Nanobody variants against a Neptunitalea THAP4-like beta-barrel protein

The target was the THAP4-like heme-binding beta-barrel domain-containing protein from Neptunitalea, or possibly one domain of it: MSVTDVLLNDPEISFLTGTWEWRETKFVDSAAPLLVHYKRLANSKHTYHIHIAANGVILYLKDNEIFNEQEIIEIRKIQNIEANSLLLHVLEDNEPRIIEMQRLYLDDVMNVPYEFPYTKKDNGTYNWFYKVK

The starting binder was a nanobody (VHH) of 118 residues: QVQLQESGGGLVQPGGSLRLSCAASGSTSSIEFMGWYRQVPGKERELVATIFSGGRTHFADSARGRFTISRGNAKNTVYLQMNNLKPEDTAVYYCWSMSSGGGFTKTWGQGTQVTVSS

Backbone model:
């Protein structure tokens, strides 16, 4: 089944298509996991979006300007107790990468750990995106 | 926790063929893709071929049409079949894997020398 077919027709994957707006990032200190720090859109001078097209292209936007692009080669489903994780096997400038995206079960909210806009530090970095129209 | 062991490198004449093997051990169930890079001394490593866990493959332009990549089902072993070798294919070839989990862990083999002598 092609990437386009699953992005259009597989209900566990098709939610990905569309435009996603970054609204907050949660940072968790592994040495003190009760000490949590947030970065939020309301206190940011920049906007960040991810657009996922049914043809398998991912666009990354800062302040509504595209600055990065990836091609989805395949999507692997990972089941867990709390959320479905999707591992997107992508090419970026012909280099293979894995992008993890998790649908949060309450809303059209997507967690993109470690990738955008805030990348990995020593501890957990969880970027939360909300689907826009 | 993933270990990679290459084999199959050597000396070959132009136009010849070699098959490289890479055996993965350890936490192999977490491997999402494996592949091959190569490096000529004084240059950066360059991608040669990738095989994804779903079976799809990707090749660098220099390798497309001459090289194939495949996976053995009995072991977590990946093969690079190199045909019609040219002197410019001379390099150290590194097996590489990417594992799932927090931060996605890369693992490299120690490399195997391929020499195509005219």
């Amino acid at each position: 089944m092609s990437v386009t077919d699953v992005l259009l027709n597989d209900p566990e994957i098709s939610f990905l298509t569309g435009t996603w707006e970054w609204r907050e990032t949660k940072f968790v200190d592994s040495a003190a996991p009760l000490l949590v720090h947030y970065k939020r859109l309301a206190n940011s001078k920049h906007t960040y979006h991810i657009h996922i097209a049914a043809n398998g292209v991912i666009l990354y936007l800062k302040d509504n300007e595209i600055f990065n692009e990836q091609e989805i080669i395949e999507i692997r489903k990972i089941q867990n107790i709390e959320a479905n994780s999707l591992l997107l096997h992508v090419l970026e400038d012909n280099e293979p990468r894995i992008i993890e995206m998790q649908r949060l079960y309450l809303d059209d909210v997507m967690n993109v750990p470690y990738e955008f806009p805030y990348t990995k530090k020593d501890n957990g970095t969880y970027n939360w995106f909300y689907k826009v129209k | 926790q993933v270990q990679l062991q290459e084999s199959g490198g050597g000396l070959v004449q132009p136009g010849g063929s070699l098959r490289l093997s890479c055996a993965a051990s350890g936490s192999t169930s977490s491997i999402e893709f494996m592949g091959w890079y190569r490096q000529v001394p004084g240059k950066e490593r360059e991608l040669v071929a990738t095989i994804f866990s779903g079976g799809r493959t990707h090749f660098a332009d220099s390798a497309r049409g001459r090289f194939t990549i495949s996976r053995g089902n009995a072991k977590n072993t990946v093969y690079l079949q190199m045909n019609n070798l040219k002197p410019e294919d001379t390099a150290v070839y590194y097996c590489w894997s990417m594992s799932s989990g927090g931060g996605f862990t890369k693992t490299w083999g120690q490399g195997t020398q391929v020499t195509v002598s005219s």

The site lay mainly on target strands, at I73, E74, R76, L87, H89, L91 and the stretch from E95 to E100. It mixed hydrophobic side chains with charged and polar ones, and the nanobody met it with all three CDRs and part of its framework. Residues are numbered sequentially along each chain, not by an antibody scheme. All structures and outcomes here are computational predictions, and none came from an assay. Each variant carried one swap in the binder and was compared with the parent, meaning the best design up to that point.

E to M at position 32, in CDR1, was strongly disfavored by the calculation. In the parent, E32 formed a salt bridge with target R76, hydrogen-bonded to target H89 and lay against R76, L87 and I98. The variant could not be placed on the target with confidence. Methionine offers a flexible hydrophobic chain but no charge, so the loss of the polar pairings was a likely cause.

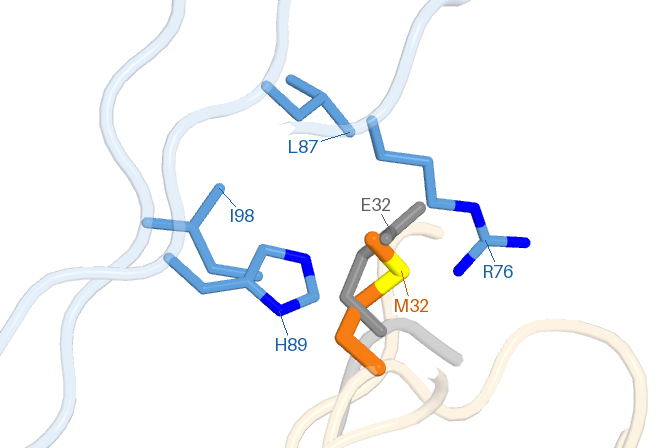
E to M at position 32 beside target R76, L87, H89 and I98, with the old side chain in gray, the new one in orange and target residues in blue. Dashes in these pictures mark polar contacts in a single prediction; some don't hold up in repeat predictions, and the text doesn't count them.

The swap of E to D at position 32 was disfavored, and no reliable pose emerged. Aspartate kept the negative charge but was one methylene shorter. This suggested that the position needed reach as well as charge to engage target R76 and H89 while resting on L87 and I98.

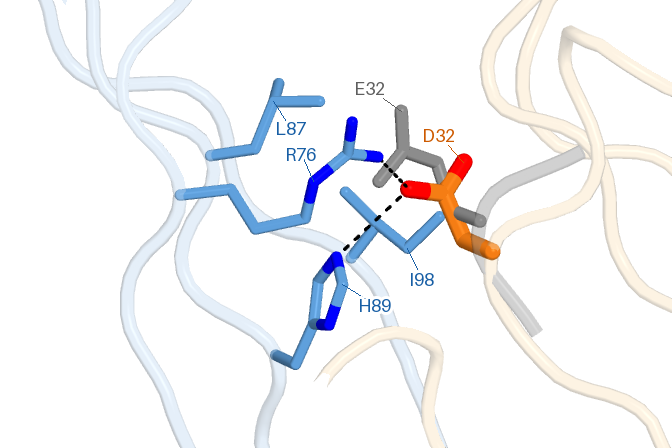
E to D at position 32, with target R76, L87, H89 and I98.

With E to W at position 32, the calculation went heavily against the variant. Its placement was uncertain, so no new contacts could be assigned. A large, neutral indole could not reproduce the salt bridge to target R76, and it may also have crowded the space between that residue and H89.

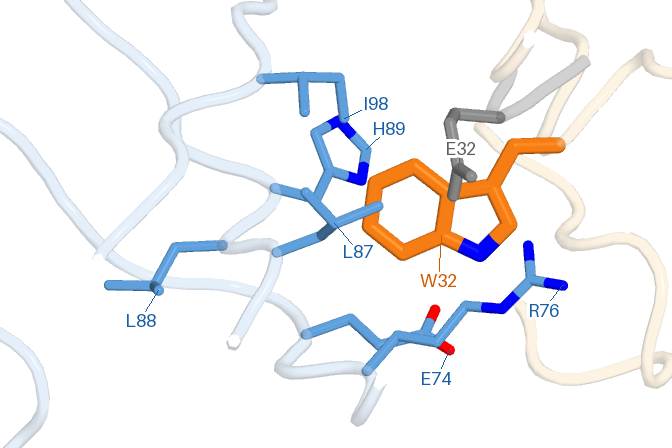
E to W at position 32, with target residues including E74, R76, L87 and H89.

F to L at position 104, in CDR3, was disfavored. The parent's phenyl ring rested on target L87, I98 and E100, whereas the leucine variant had no dependable binding mode. Leucine is smaller and branched, and may have fitted this surface poorly. Hydrophobic character alone was evidently not enough.

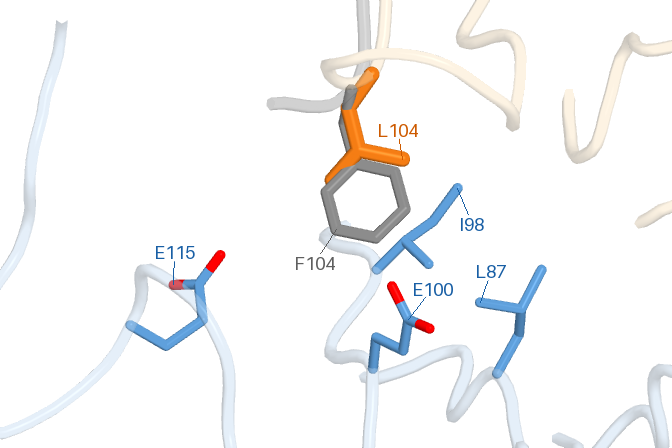
F to L at position 104, with target L87, I98, E100 and E115.

The calculation disfavored E to H at position 32, again without settling on a pose. Histidine can form hydrogen bonds, but it has no negative charge to offer target R76. Taken together, the swaps here pointed to glutamate's combination of length and charge, and the parent kept E32.

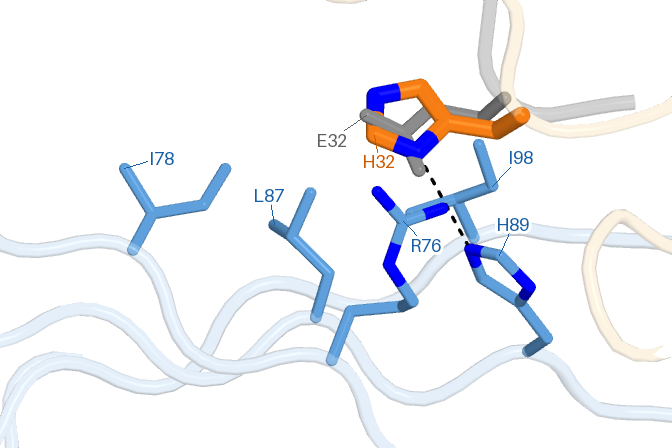
E to H at position 32, with target R76, I78, L87, H89 and I98.

H to F at position 58, in CDR2, came out disfavored. H58 had leaned on target L91, and a phenyl ring might seem a natural partner for a leucine, yet the modelled complex became unreliable. The slightly larger ring or the loss of polarity could have been responsible, though the contacts did not show which.

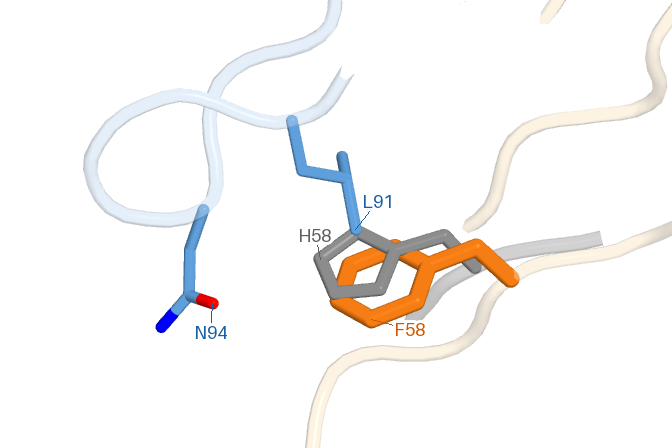
H to F at position 58, with target L91 and N94.

H to T at position 58 was neither favored nor disfavored. Threonine touched target L91 as histidine had, so that contact did not require a ring. A compact, partly polar side chain appeared sufficient, and with nothing gained the parent retained H58.

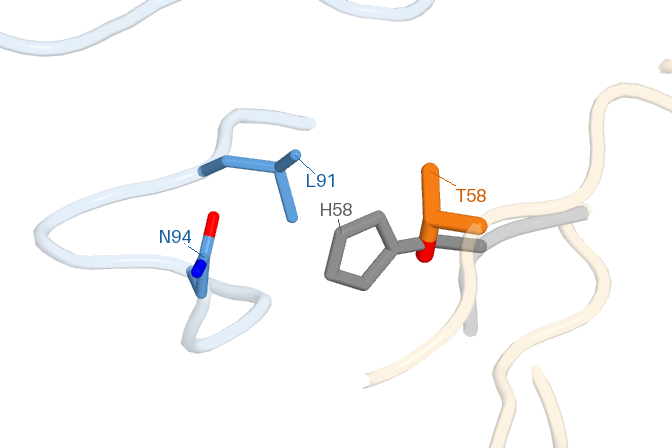
H to T at position 58, with target L91 and N94.

F to D at position 33, in CDR1, was favored by the calculation and was carried forward in a new parent. F33 had covered target P96, R97 and I98. D33 stayed against I98 and formed a hydrogen bond to target H89. Its neighbor, binder E32, gave up its own hydrogen bond to H89 and its packing against R76, while keeping the salt bridge.

Elsewhere, binder M98 picked up target P96 and R97, and binder F52 reached target L91. One reading was that aspartate gave H89 a well-placed partner, while removal of the ring let M98 take over the surface it had covered.

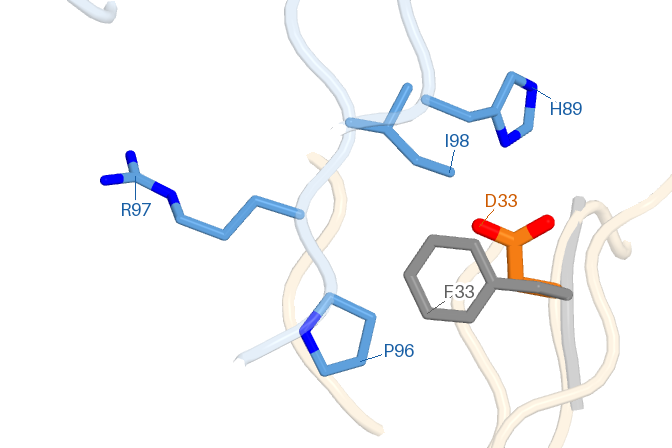
F to D at position 33, with target H89, P96, R97 and I98.

R to Y at position 56, in CDR2, was disfavored by a wide margin. R56 had hydrogen-bonded to the backbone of target I73, lain along I73 and E74, and shared a backbone hydrogen bond with E74. The variant yielded no trustworthy pose. A long, flexible, positive side chain plausibly suited this acidic spot with its accessible backbone better than a rigid, neutral ring did.

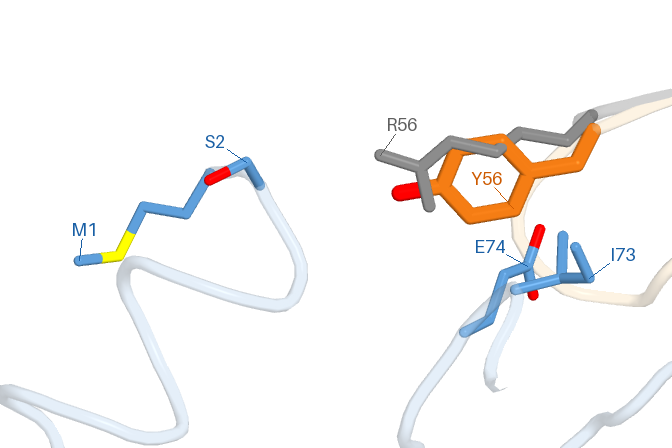
R to Y at position 56, with the variant laid onto the parent's pose beside target M1, S2, I73 and E74.

Changing D to S at position 33 was disfavored. Serine only grazed target H89 and I98, and the hydrogen bond to H89 was gone. Binder F52 also lost target L91 and P96, which a new contact between binder Y37 and target E95 did not offset. Smallness alone therefore seemed not to account for aspartate's advantage, and its carboxylate probably mattered.

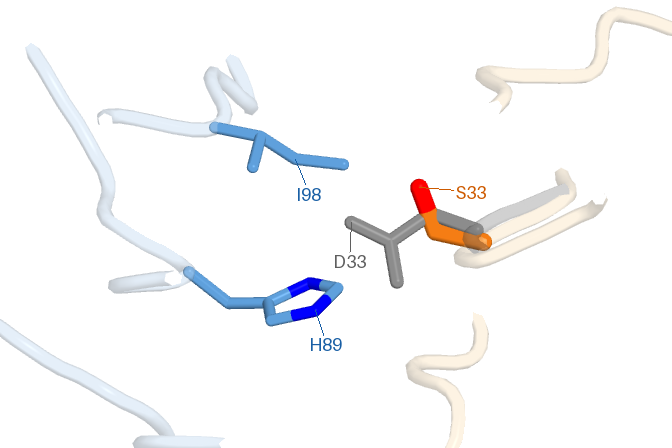
D to S at position 33, with target H89 and I98.

G to S at position 103, in CDR3, made no appreciable difference to the calculation. Glycine had only brushed target E115, while serine made contact with target K121. Both lay outside the main site, suggesting a peripheral position with room for a small side chain. The swap was not kept.

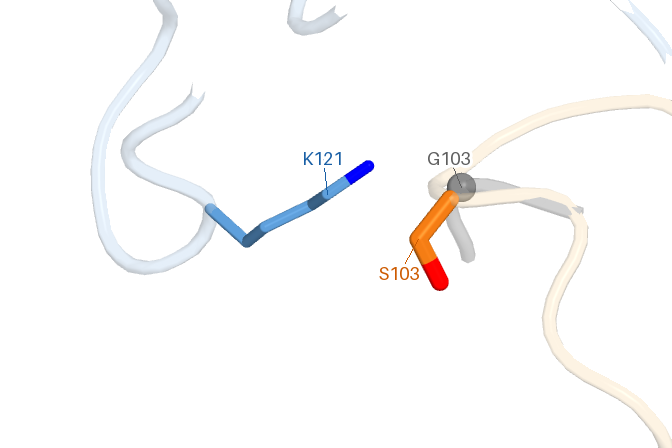
G to S at position 103, with target K121.

The calculation favored W to M at position 96, at the base of CDR3, and this variant became the parent, with D33 retained. Binder W96 had pressed against target P96, whereas methionine scarcely reached it. Meanwhile binder Y37, in the framework, gained packing against target E95. The smaller, flexible side chain may have let the framework settle closer, but the direct contacts at position 96 did not explain the gain.

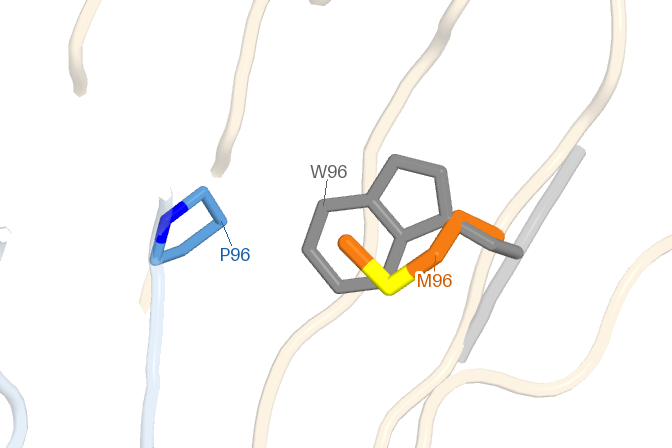
W to M at binder position 96, with target P96.

D to R at position 33 was sharply disfavored. Aspartate had hydrogen-bonded to target H89 and sat against H89 and I98, and with arginine no convincing complex was obtained. The swap reversed the charge and added considerable length near a surface that already carried target R76 and R97. That fitted a preference for a short acidic residue here.

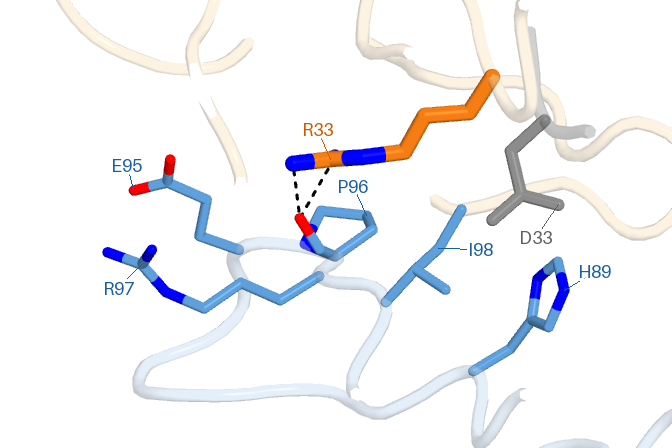
D to R at position 33, with target H89, E95, P96, R97 and I98.

For M to Y at position 98, in CDR3, the result was strongly unfavorable. Methionine had spanned target P96, R97 and I98, while tyrosine held the latter two and lost P96. Binder D33 also stopped packing against target H89 and I98. The stiff ring probably could not follow the strand as methionine did, and disturbed the adjacent CDR1 contacts.

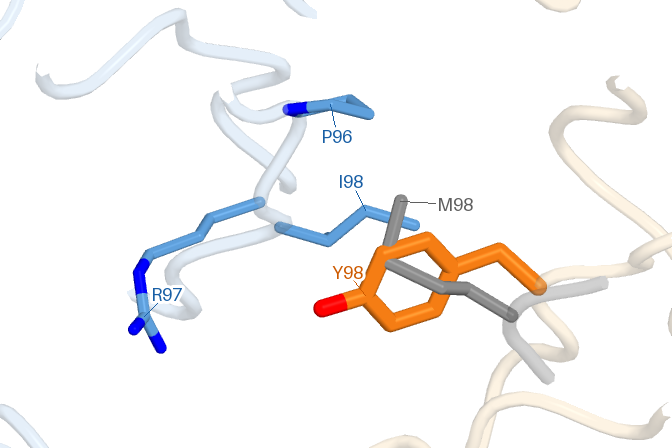
M to Y at binder position 98, with target P96, R97 and I98.

F to L at position 52, in CDR2, was heavily disfavored by the calculation. F52 had bridged target I73, E74, H89 and P96, reaching across neighboring strands. The leucine variant's position on the target was left unresolved. A broad, flat ring was likely needed to touch these residues at once.

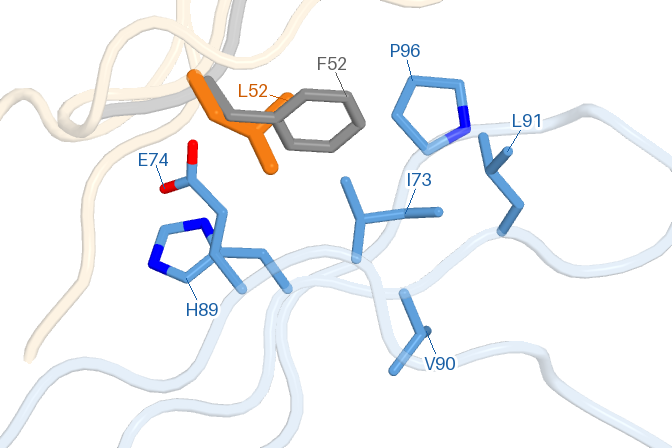
F to L at position 52, with the variant laid onto the parent's pose beside target I73, E74, H89, V90, L91 and P96.

G to P at position 55, also in CDR2, was disfavored. Either residue made only glancing contact with target E74. Binder S53 gained a hydrogen bond to target H89, but binder D33 lost its packing on that histidine. Proline restricts the backbone far more than glycine, so the cost may have come from reshaping the loop.

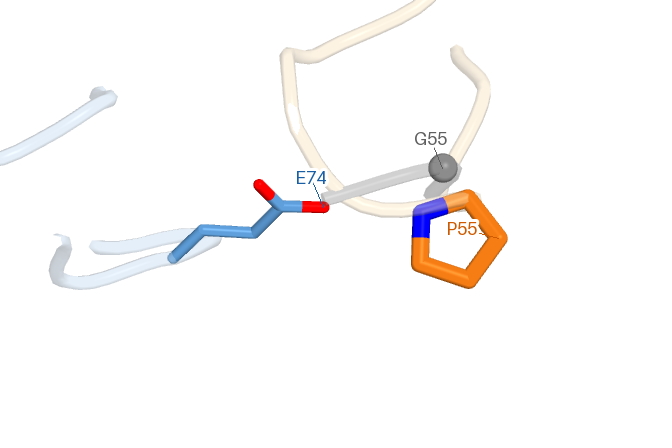
G to P at position 55, with target E74.

F to Q at position 104 left the calculation about level with the parent. Phenylalanine now lay on target L87 and I98, and glutamine gave up L87, kept I98 and added a hydrogen bond to the I98 backbone. Binder D33 lost its contact with target I98, and binder M98 lost target R97. The new hydrogen bond may have balanced the lost packing, an option that leucine's side chain lacked. F104 stayed in the parent.

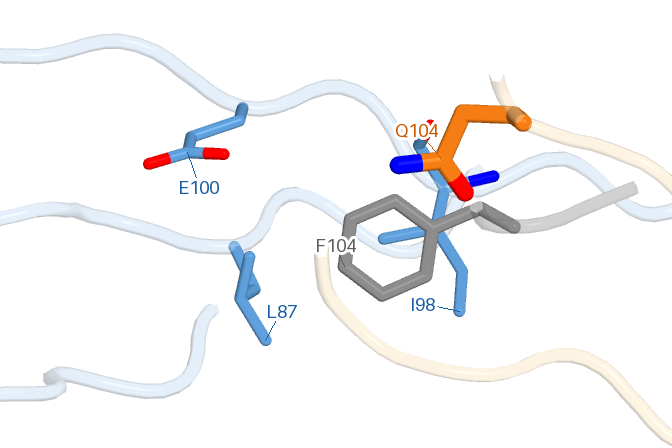
F to Q at position 104, with target L87, I98 and E100.

H to W at position 58 was strongly disfavored. Tryptophan still touched target L91, but the nanobody shifted on the target. Binder E32 and D33 both lost their packing on target H89, and binder T50 lost target P96. With threonine tolerated and phenylalanine disfavored, this suggested that larger, more hydrophobic rings at this position upset the rest of the interface.

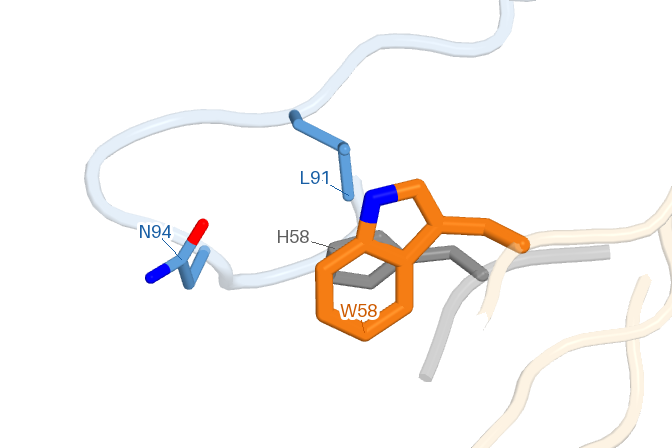
H to W at position 58, with target L91 and N94.

The best design overall carried F to D at position 33 and W to M at position 96. The calculation favored it by a large margin over the starting nanobody, although its predicted interface was only moderately confident.

Its sequence was: QVQLQESGGGLVQPGGSLRLSCAASGSTSSIEDMGWYRQVPGKERELVATIFSGGRTHFADSARGRFTISRGNAKNTVYLQMNNLKPEDTAVYYCMSMSSGGGFTKTWGQGTQVTVSS

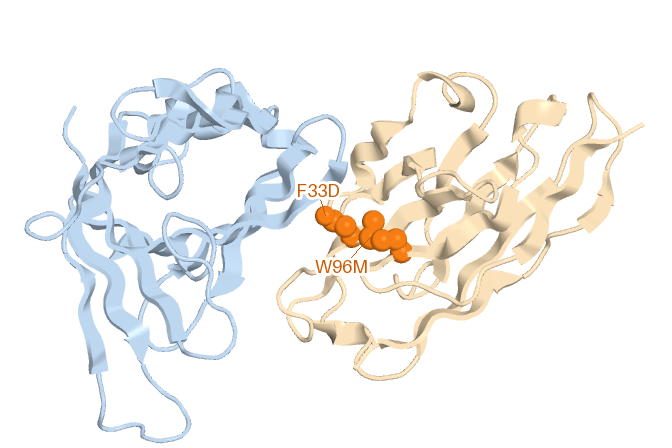
The whole final complex, with the target in pale blue, the binder in pale orange and the side chains that differ from the start as orange spheres.

Overall, the predictions favored an acidic pair in the binder's CDR1: glutamate at 32 to reach target R76, and aspartate at 33 to hydrogen-bond with target H89. In CDR2 they favored an aromatic F52 across target I73, E74, H89 and P96, glycine at 55, arginine at 56 beside target I73 and E74, and a modest polar residue, histidine or threonine, at 58 against target L91. In CDR3 they favored flexible methionines at 96 and 98, the latter lying along target P96 to I98, and accepted either phenylalanine or glutamine at 104. Binder Y37 and K106 paired with target E95, and binder L47 and T50 rested on target P96, though these positions were not varied.

The predictions argued against removing or shortening the acid at binder position 32, placing serine or arginine at 33, substituting leucine for the rings at 52 and 104, and putting proline at 55. They also argued against added aromatic bulk, which was disfavored at binder positions 32, 56, 58 and 98, whereas both favored swaps had replaced an aromatic ring with something smaller.